Designing a minibinder against Death on curing protein

An arginine with glutamates nearby marks one end of the site on the target, Death on curing protein. The rest is a mostly helical surface of nonpolar side chains with an acidic edge.

Target sequence: MLDPQDVVDIHDLIVETEGGLRGDHGLGAVEGALSRVINRITYMGMNDAYEIAAMYAVAIARGHVFNDANKRTALVSALTYLATQDITLPRSPQLEDVMVDVAQGHVEHAELADIFFSLAHLGDY

Starting binder, 63 residues: RIFKRLLEIARRFIEAGNYDEEEFRRAVEAEIRGSEEVKSEEEAERLLKMAIATWEQVRSFKN

Modelled complex:
Amino acid sequence: MLDPQDVVDIHDLIVETEGGLRGDHGLGAVEGALSRVINRITYMGMNDAYEIAAMYAVAIARGHVFNDANKRTALVSALTYLATQDITLPRSPQLEDVMVDVAQGHVEHAELADIFFSLAHLGDY
Amino acid sequence: RIFKRLLEIARRFIEAGNYDEEEFRRAVEAEIRGSEEVKSEEEAERLLKMAIATWEQVRSFKN
């Protein structure tokens, strides 16, 4: 699992390398958003890596926890979590567009999880 | 915080335009090995995976 400080560190890297507004609404806001994800995993029995990654992405993208780069931070955090589970997605320009739809409420975590799964298995035949 | 230091390495590679994955991996491994914060091989592997994935994703934002 990623802790809230890991997500903040990812965000800071993105802003420092790509440009954008530094800062967030406080580590507490990030902790609050991610605690809800962790609680759902723990108490609701969620153990699917793709669903967990999608929950991270949705919580970060919709939570408005950063002044800038929320969608990019959400995506990178989700993909970083998947990497800890030995899952690597091919680079896909489509994911940036999908994250826009996530932030707008048009794509929910279950659909995002399916998208992650599909991308991870494209090379399986 | 060790993960923040690993991401500082990533920032330097990105800013230098250095996309050599093996060189990046060696730099991260050395930082992890030198850290007192990392207590187990399992945690070291987790940190390595996180740093590489984050670096690869952030460097790919060059559109």

All structures and binding outcomes here are computed predictions, not measurements.

The binder's first helix lays F3, L7, R11 and I14 along the target from D6 to T17. Its third helix runs from M50, beside target L2, to F61, beside that arginine, R72. Each variant is made from and compared with the parent sequence, meaning the best design so far.

The first variant changes M to F at position 50 and F to V at position 61. Binder M50 rests on target L2, D6, T80 and T84, and F61 on target I14, E18, R72 and V76. The pair is expected to weaken binding. F50 keeps only L2 and T84, and V61 only R72. Poorer packing at either place could explain the loss.

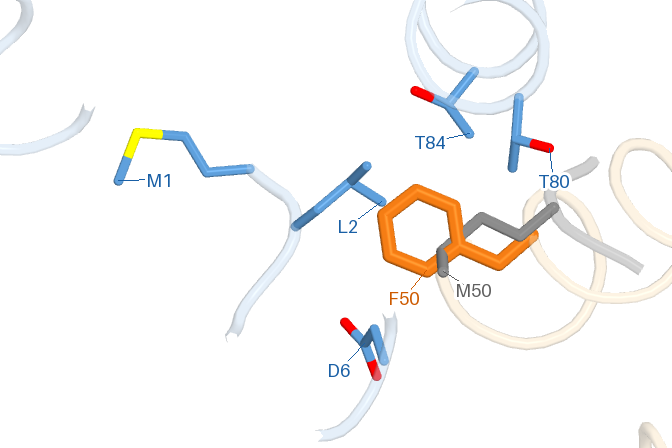
M to F at binder position 50, with the old side chain gray, the new one orange and target M1, L2, D6, T80 and T84 blue. Dashes in these pictures mark polar contacts in a single prediction; the description keeps to bonds found in a majority of the models.

Consider L to K at position 7 with K to E at position 49. Binder L7 lies against target D9, I10 and L13, and K49 forms a salt bridge with target D86. Predicted binding becomes far worse, and the binder cannot be placed reliably. A charge against nonpolar residues and an acid facing D86 are both plausible causes.

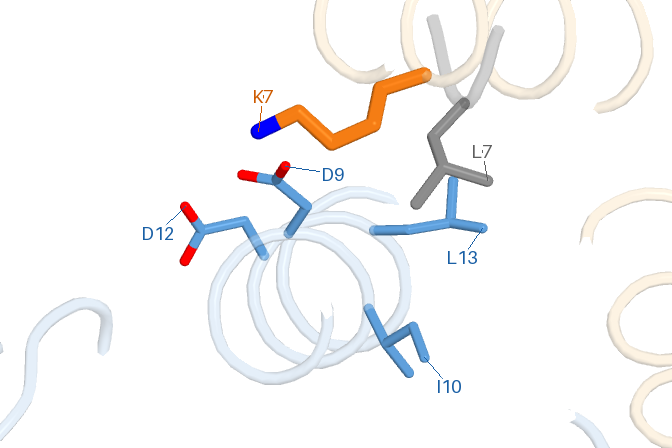
L to K at position 7, laid onto the parent's pose beside target D9, I10, D12 and L13.

F to Y at position 61 alters the ring lying on target I14, E18, R72 and V76, while N to A at position 63 alters a terminal residue with no lasting contact. Modelled binding afterward is on par with that of the parent sequence, which stays. Y61 meets target R72 and E96, suggesting that a ring can shift toward polar neighbors at little cost.

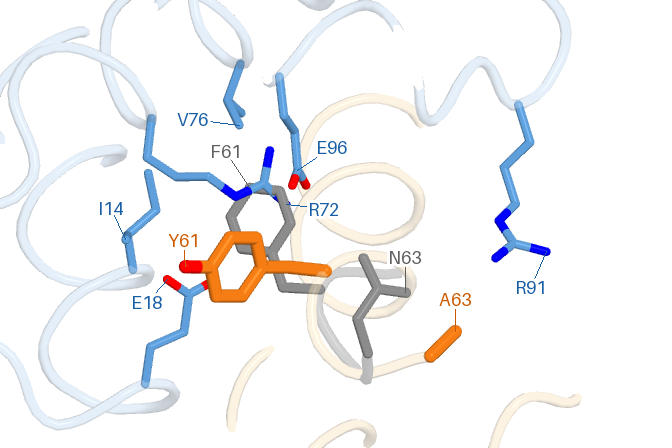
F to Y at position 61 and N to A at position 63, with target I14, E18, R72, V76, R91 and E96.

E to R at position 22 and E to R at position 56 replace residues on the second and third helices that have no steady hold on the target. These changes are expected to improve binding. Neither arginine finds a partner, so contacts do not explain the gain, though a more positive binder may suit this acidic target. Both changes enter the parent sequence.

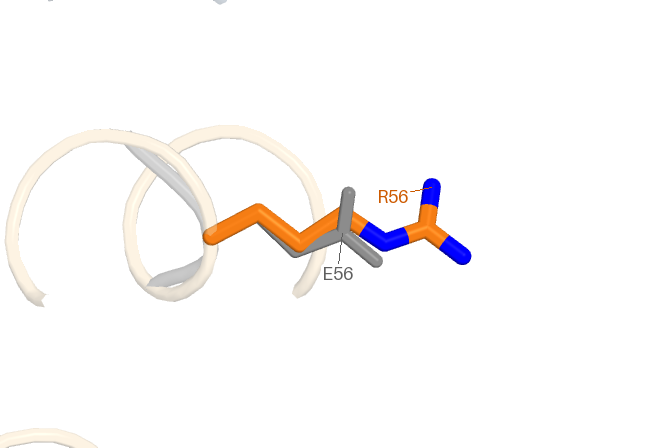
E to R at position 56, with no target residue near enough to draw.

Take M to Y at position 50 with F to E at position 61. Binder M50 touches target L2, D6, T80 and T84, and F61 now sits on target R72, V76 and E96. Predicted binding falls sharply. Y50 hydrogen bonds to the backbone of target M1 and L2 but leaves D6, and E61 only grazes target E18 and R72. Lost ring packing and added bulk at position 50 may both contribute.

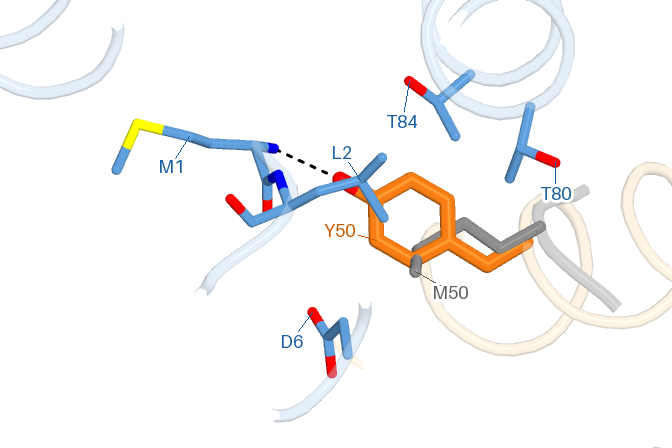
M to Y at position 50, among target M1, L2, D6, T80 and T84.

A to W at position 10 enlarges a first-helix residue that just brushes target L13. Computed binding is far worse than that of the parent sequence. W10 makes no stable contact, binder R11 loses target L13, and binder I14 loses target T17. The large ring probably keeps the helix from settling against the target.

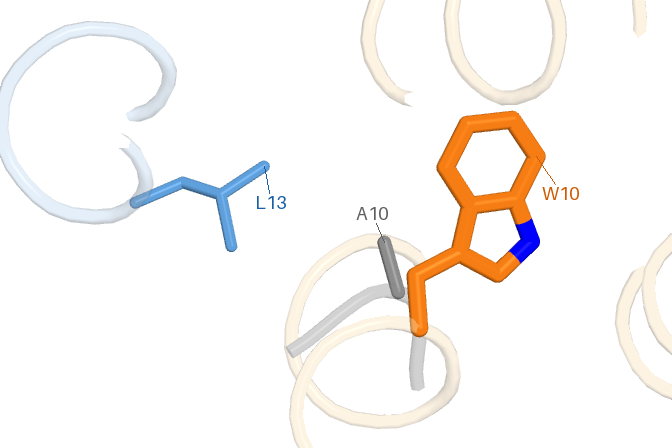
A to W at position 10, beside target L13.

A to Y at position 53 comes with R to F at position 59, both on the third helix. Binder A53 lightly touches target L79, T80 and A83, and R59 has no regular partner. The pair is expected to weaken binding greatly. Y53 contacts target A83 and hydrogen bonds to T88, F59 stays unengaged, and binder V58 loses target I14 and V76. The tyrosine may displace the helix, but its effect is not isolated.

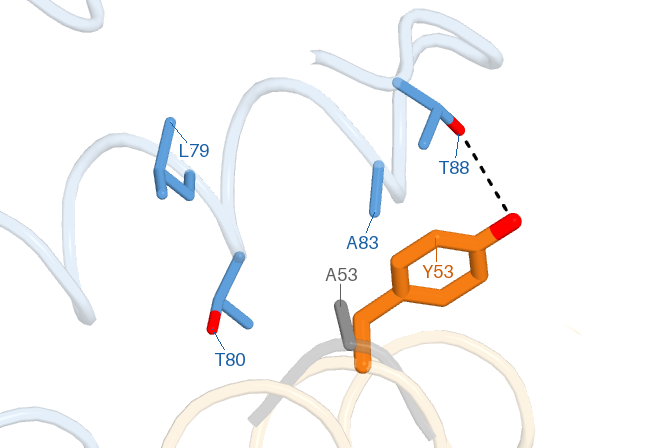
A to Y at position 53, with target L79, T80, A83 and T88.

Consider R to S at position 1. Binder R1 pairs with target D6 and D9 in the starting model but has no persistent contact in the current parent. The change improves predicted binding. S1 hydrogen bonds to target D9, and binder K4 gains a salt bridge to target D12. Serine often caps the start of a helix, and may help seat this one along the acidic edge. S1 joins the parent sequence.

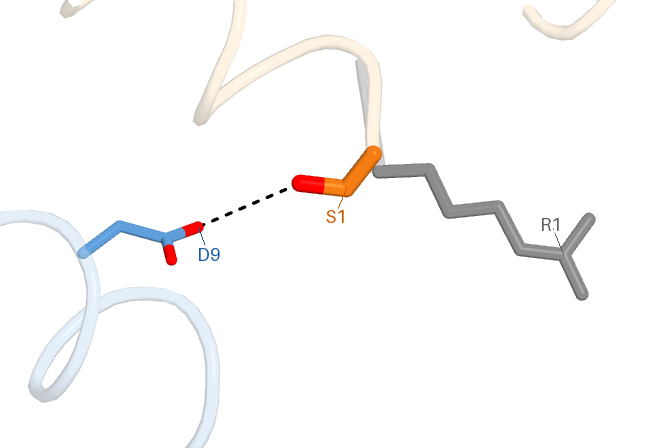
R to S at position 1, beside target D9.

F to Y at position 3 is paired with F to D at position 61. Binder F3 covers target D6, D9 and I10, and F61 covers target I14, R72, V76 and E96. Modelled binding is worse than that of the parent sequence. Y3 keeps the same neighbors. D61 forms salt bridges with target R72 and R91, but leaves I14 and V76 and lies close to the acids E18 and E96. Repulsion and lost nonpolar contact likely outweigh the bridges.

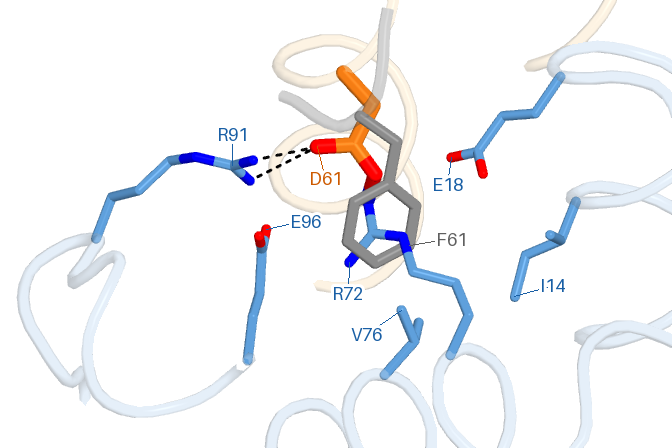
F to D at position 61, among target I14, E18, R72, V76, R91 and E96.

R to K at position 11 alters a residue resting on target L13 and E16, and E to A at position 42 alters one outside the interface. Together they are expected to leave binding about as is, and neither is kept. K11 retains those neighbors and forms a salt bridge with E16, so either long, basic side chain seems to serve.

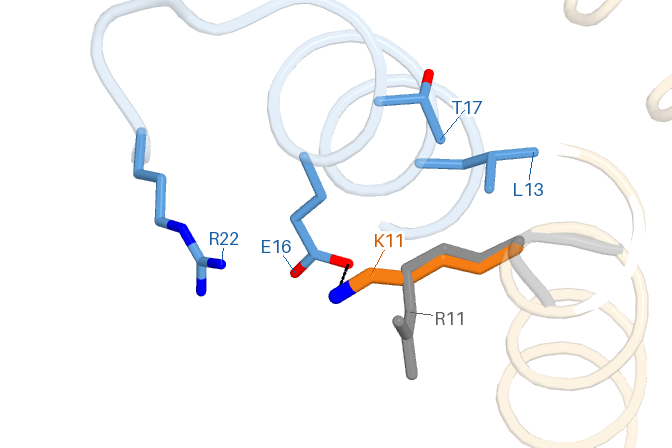
R to K at position 11, with the target's L13, E16, T17 and R22.

Take A to I at position 10, where the alanine now rests directly on target L13. Predicted binding drops steeply. The isoleucine still touches L13, but binder S1 and F3 lose target D9, and binder K4 loses its bridge to D12. As with tryptophan, extra bulk seems to unseat the first helix.

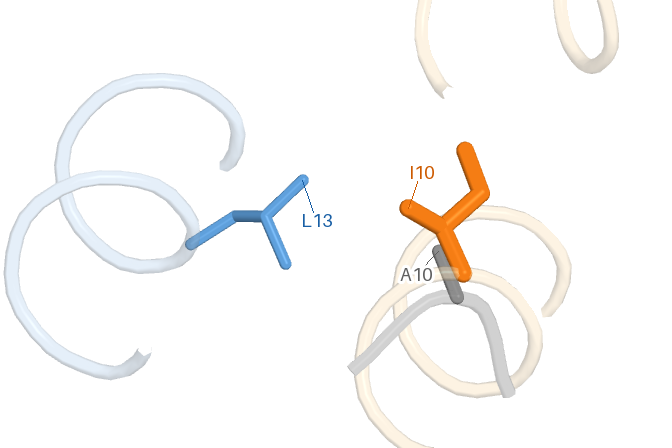
A to I at position 10, beside target L13.

Q to M at position 57 replaces a third-helix residue lying on target V76 and L79. Computed binding is level with that of the parent sequence, so Q57 stays. M57 also reaches target L75, to no evident benefit. A flexible side chain of this length may be enough, polar or not.

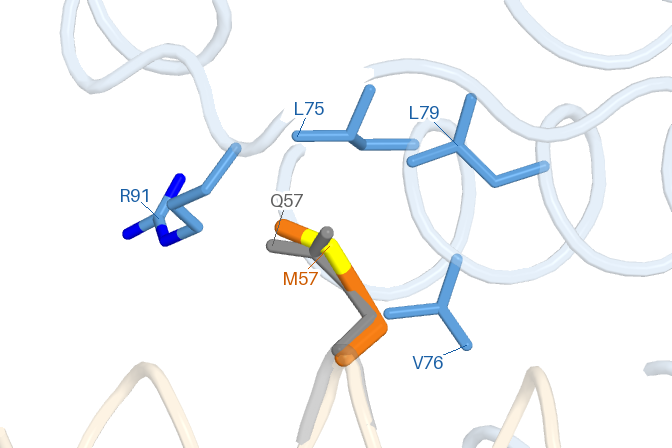
Q to M at position 57, with target L75, V76, L79 and R91.

L to F at position 7 puts a ring where leucine meets target D9, I10 and L13. The change is expected to weaken binding severely. No reliable bound arrangement emerges, so there are no new contacts to read. Since phenylalanine is also nonpolar, leucine's size and shape probably matter.

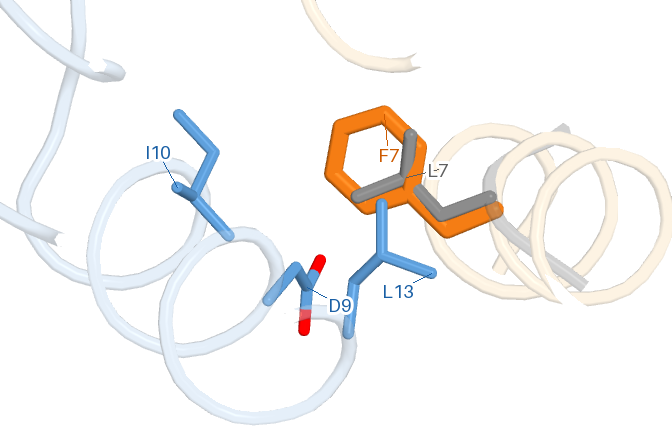
L to F at position 7, with target D9, I10 and L13.

Consider A to E at position 53, where alanine skims target L79, T80 and A83. Predicted binding hardly moves, and the change is not kept. E53 leans on T80 and A83, and binder T54 picks up target I10. A flexible side chain can perhaps fit here by turning its charge toward solvent.

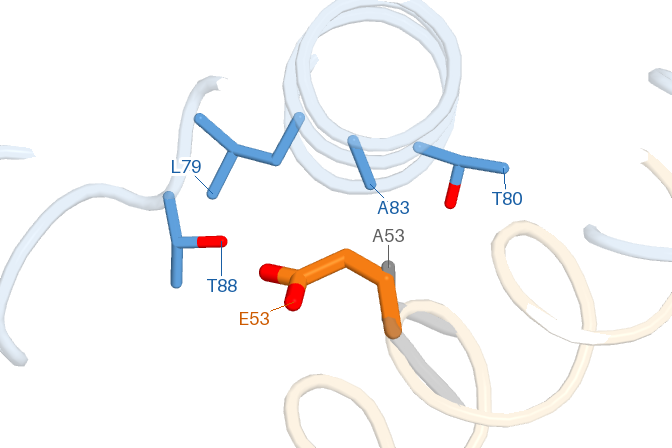
A to E at position 53, with target L79, T80, A83 and T88.

M to Y at position 50 is combined with S to W at position 60. Binder M50 sits among target L2, D6, T80 and T84, and S60 makes a backbone hydrogen bond to target R91. Modelled binding is far worse than that of the parent sequence. W60 lies against R91. Y50 loses D6 and T80 and bonds to the backbone of target M1, while binder R46 loses its own bond there. This fits a poor match for rings at position 50, although W60 may share the blame.

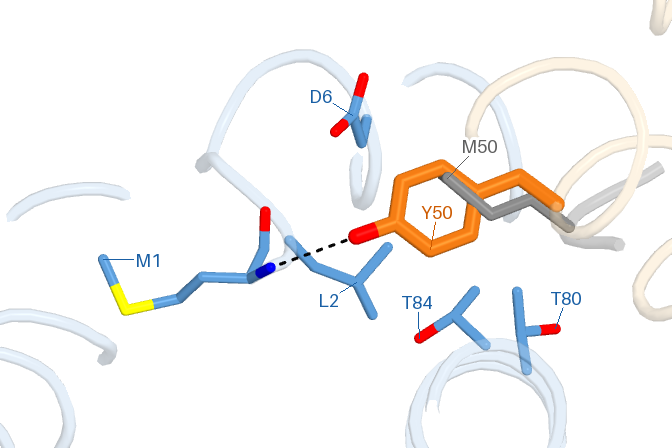
M to Y at position 50, with target M1, L2, D6, T80 and T84.

A to V at position 53 comes with V to Y at position 58. Binder A53 is in slight contact with target L79, T80 and A83, and V58 nestles against target L13, I14 and V76. The pair is expected to weaken binding greatly, and the binder has no dependable placement. Tyrosine may be too large for that patch, though the branched valine at position 53 could also interfere.

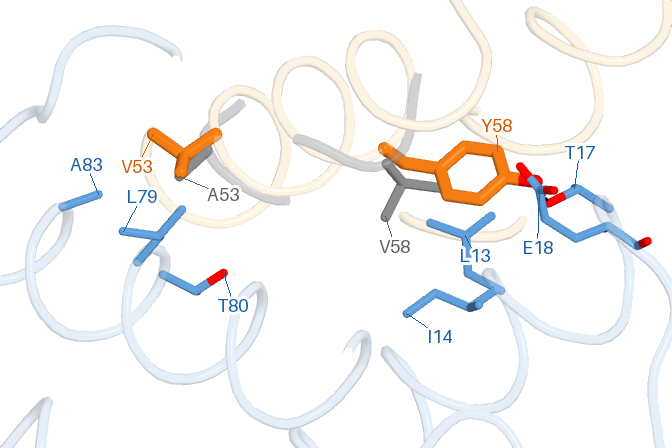
V to Y at position 58 and A to V at position 53, with target L13, I14, T17, E18, L79, T80 and A83.

The best design overall carries R to S at position 1 and E to R at positions 22 and 56. It is predicted to bind far better than the start, with a confidently modelled interface.

Final sequence: SIFKRLLEIARRFIEAGNYDEREFRRAVEAEIRGSEEVKSEEEAERLLKMAIATWRQVRSFKN

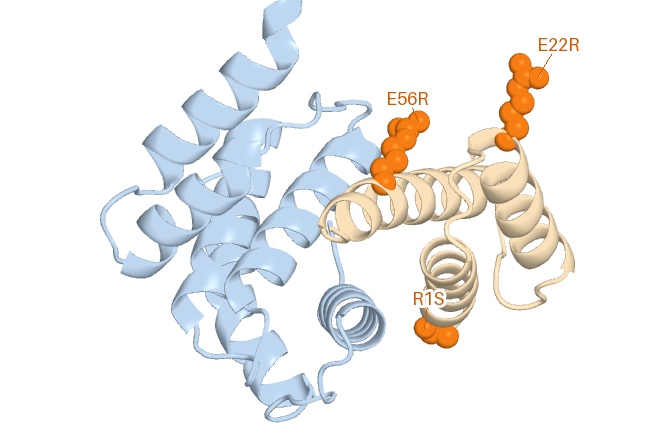
The final complex, with the target pale blue, the binder pale orange and side chains that differ from the start as orange spheres.

The predictions favor a closely fitted nonpolar core over target I10, L13, I14 and V76. On the binder's first helix, that means F3, leucine at position 7 and a small alanine at position 10. On the third, they favor flexible methionine at position 50, compact valine at 58 and an aromatic ring at 61, although that evidence comes from paired changes. Around the core, they favor serine at position 1, basic residues at 4 and 11 facing target D12 and E16, and arginine in place of glutamate at 22 and 56, taken together. Binder R46, K49 and T54 supply polar links to target M1, D86 and T80, respectively. Position 53 tolerates glutamate, and position 57 methionine.

The predictions argue against bulk at position 10 and a ring at position 7. Less directly, they disfavor a charge at position 7, rings at 50, 53 and 58, and acids at 49 and 61, even where a substitution offers a new hydrogen bond or salt bridge.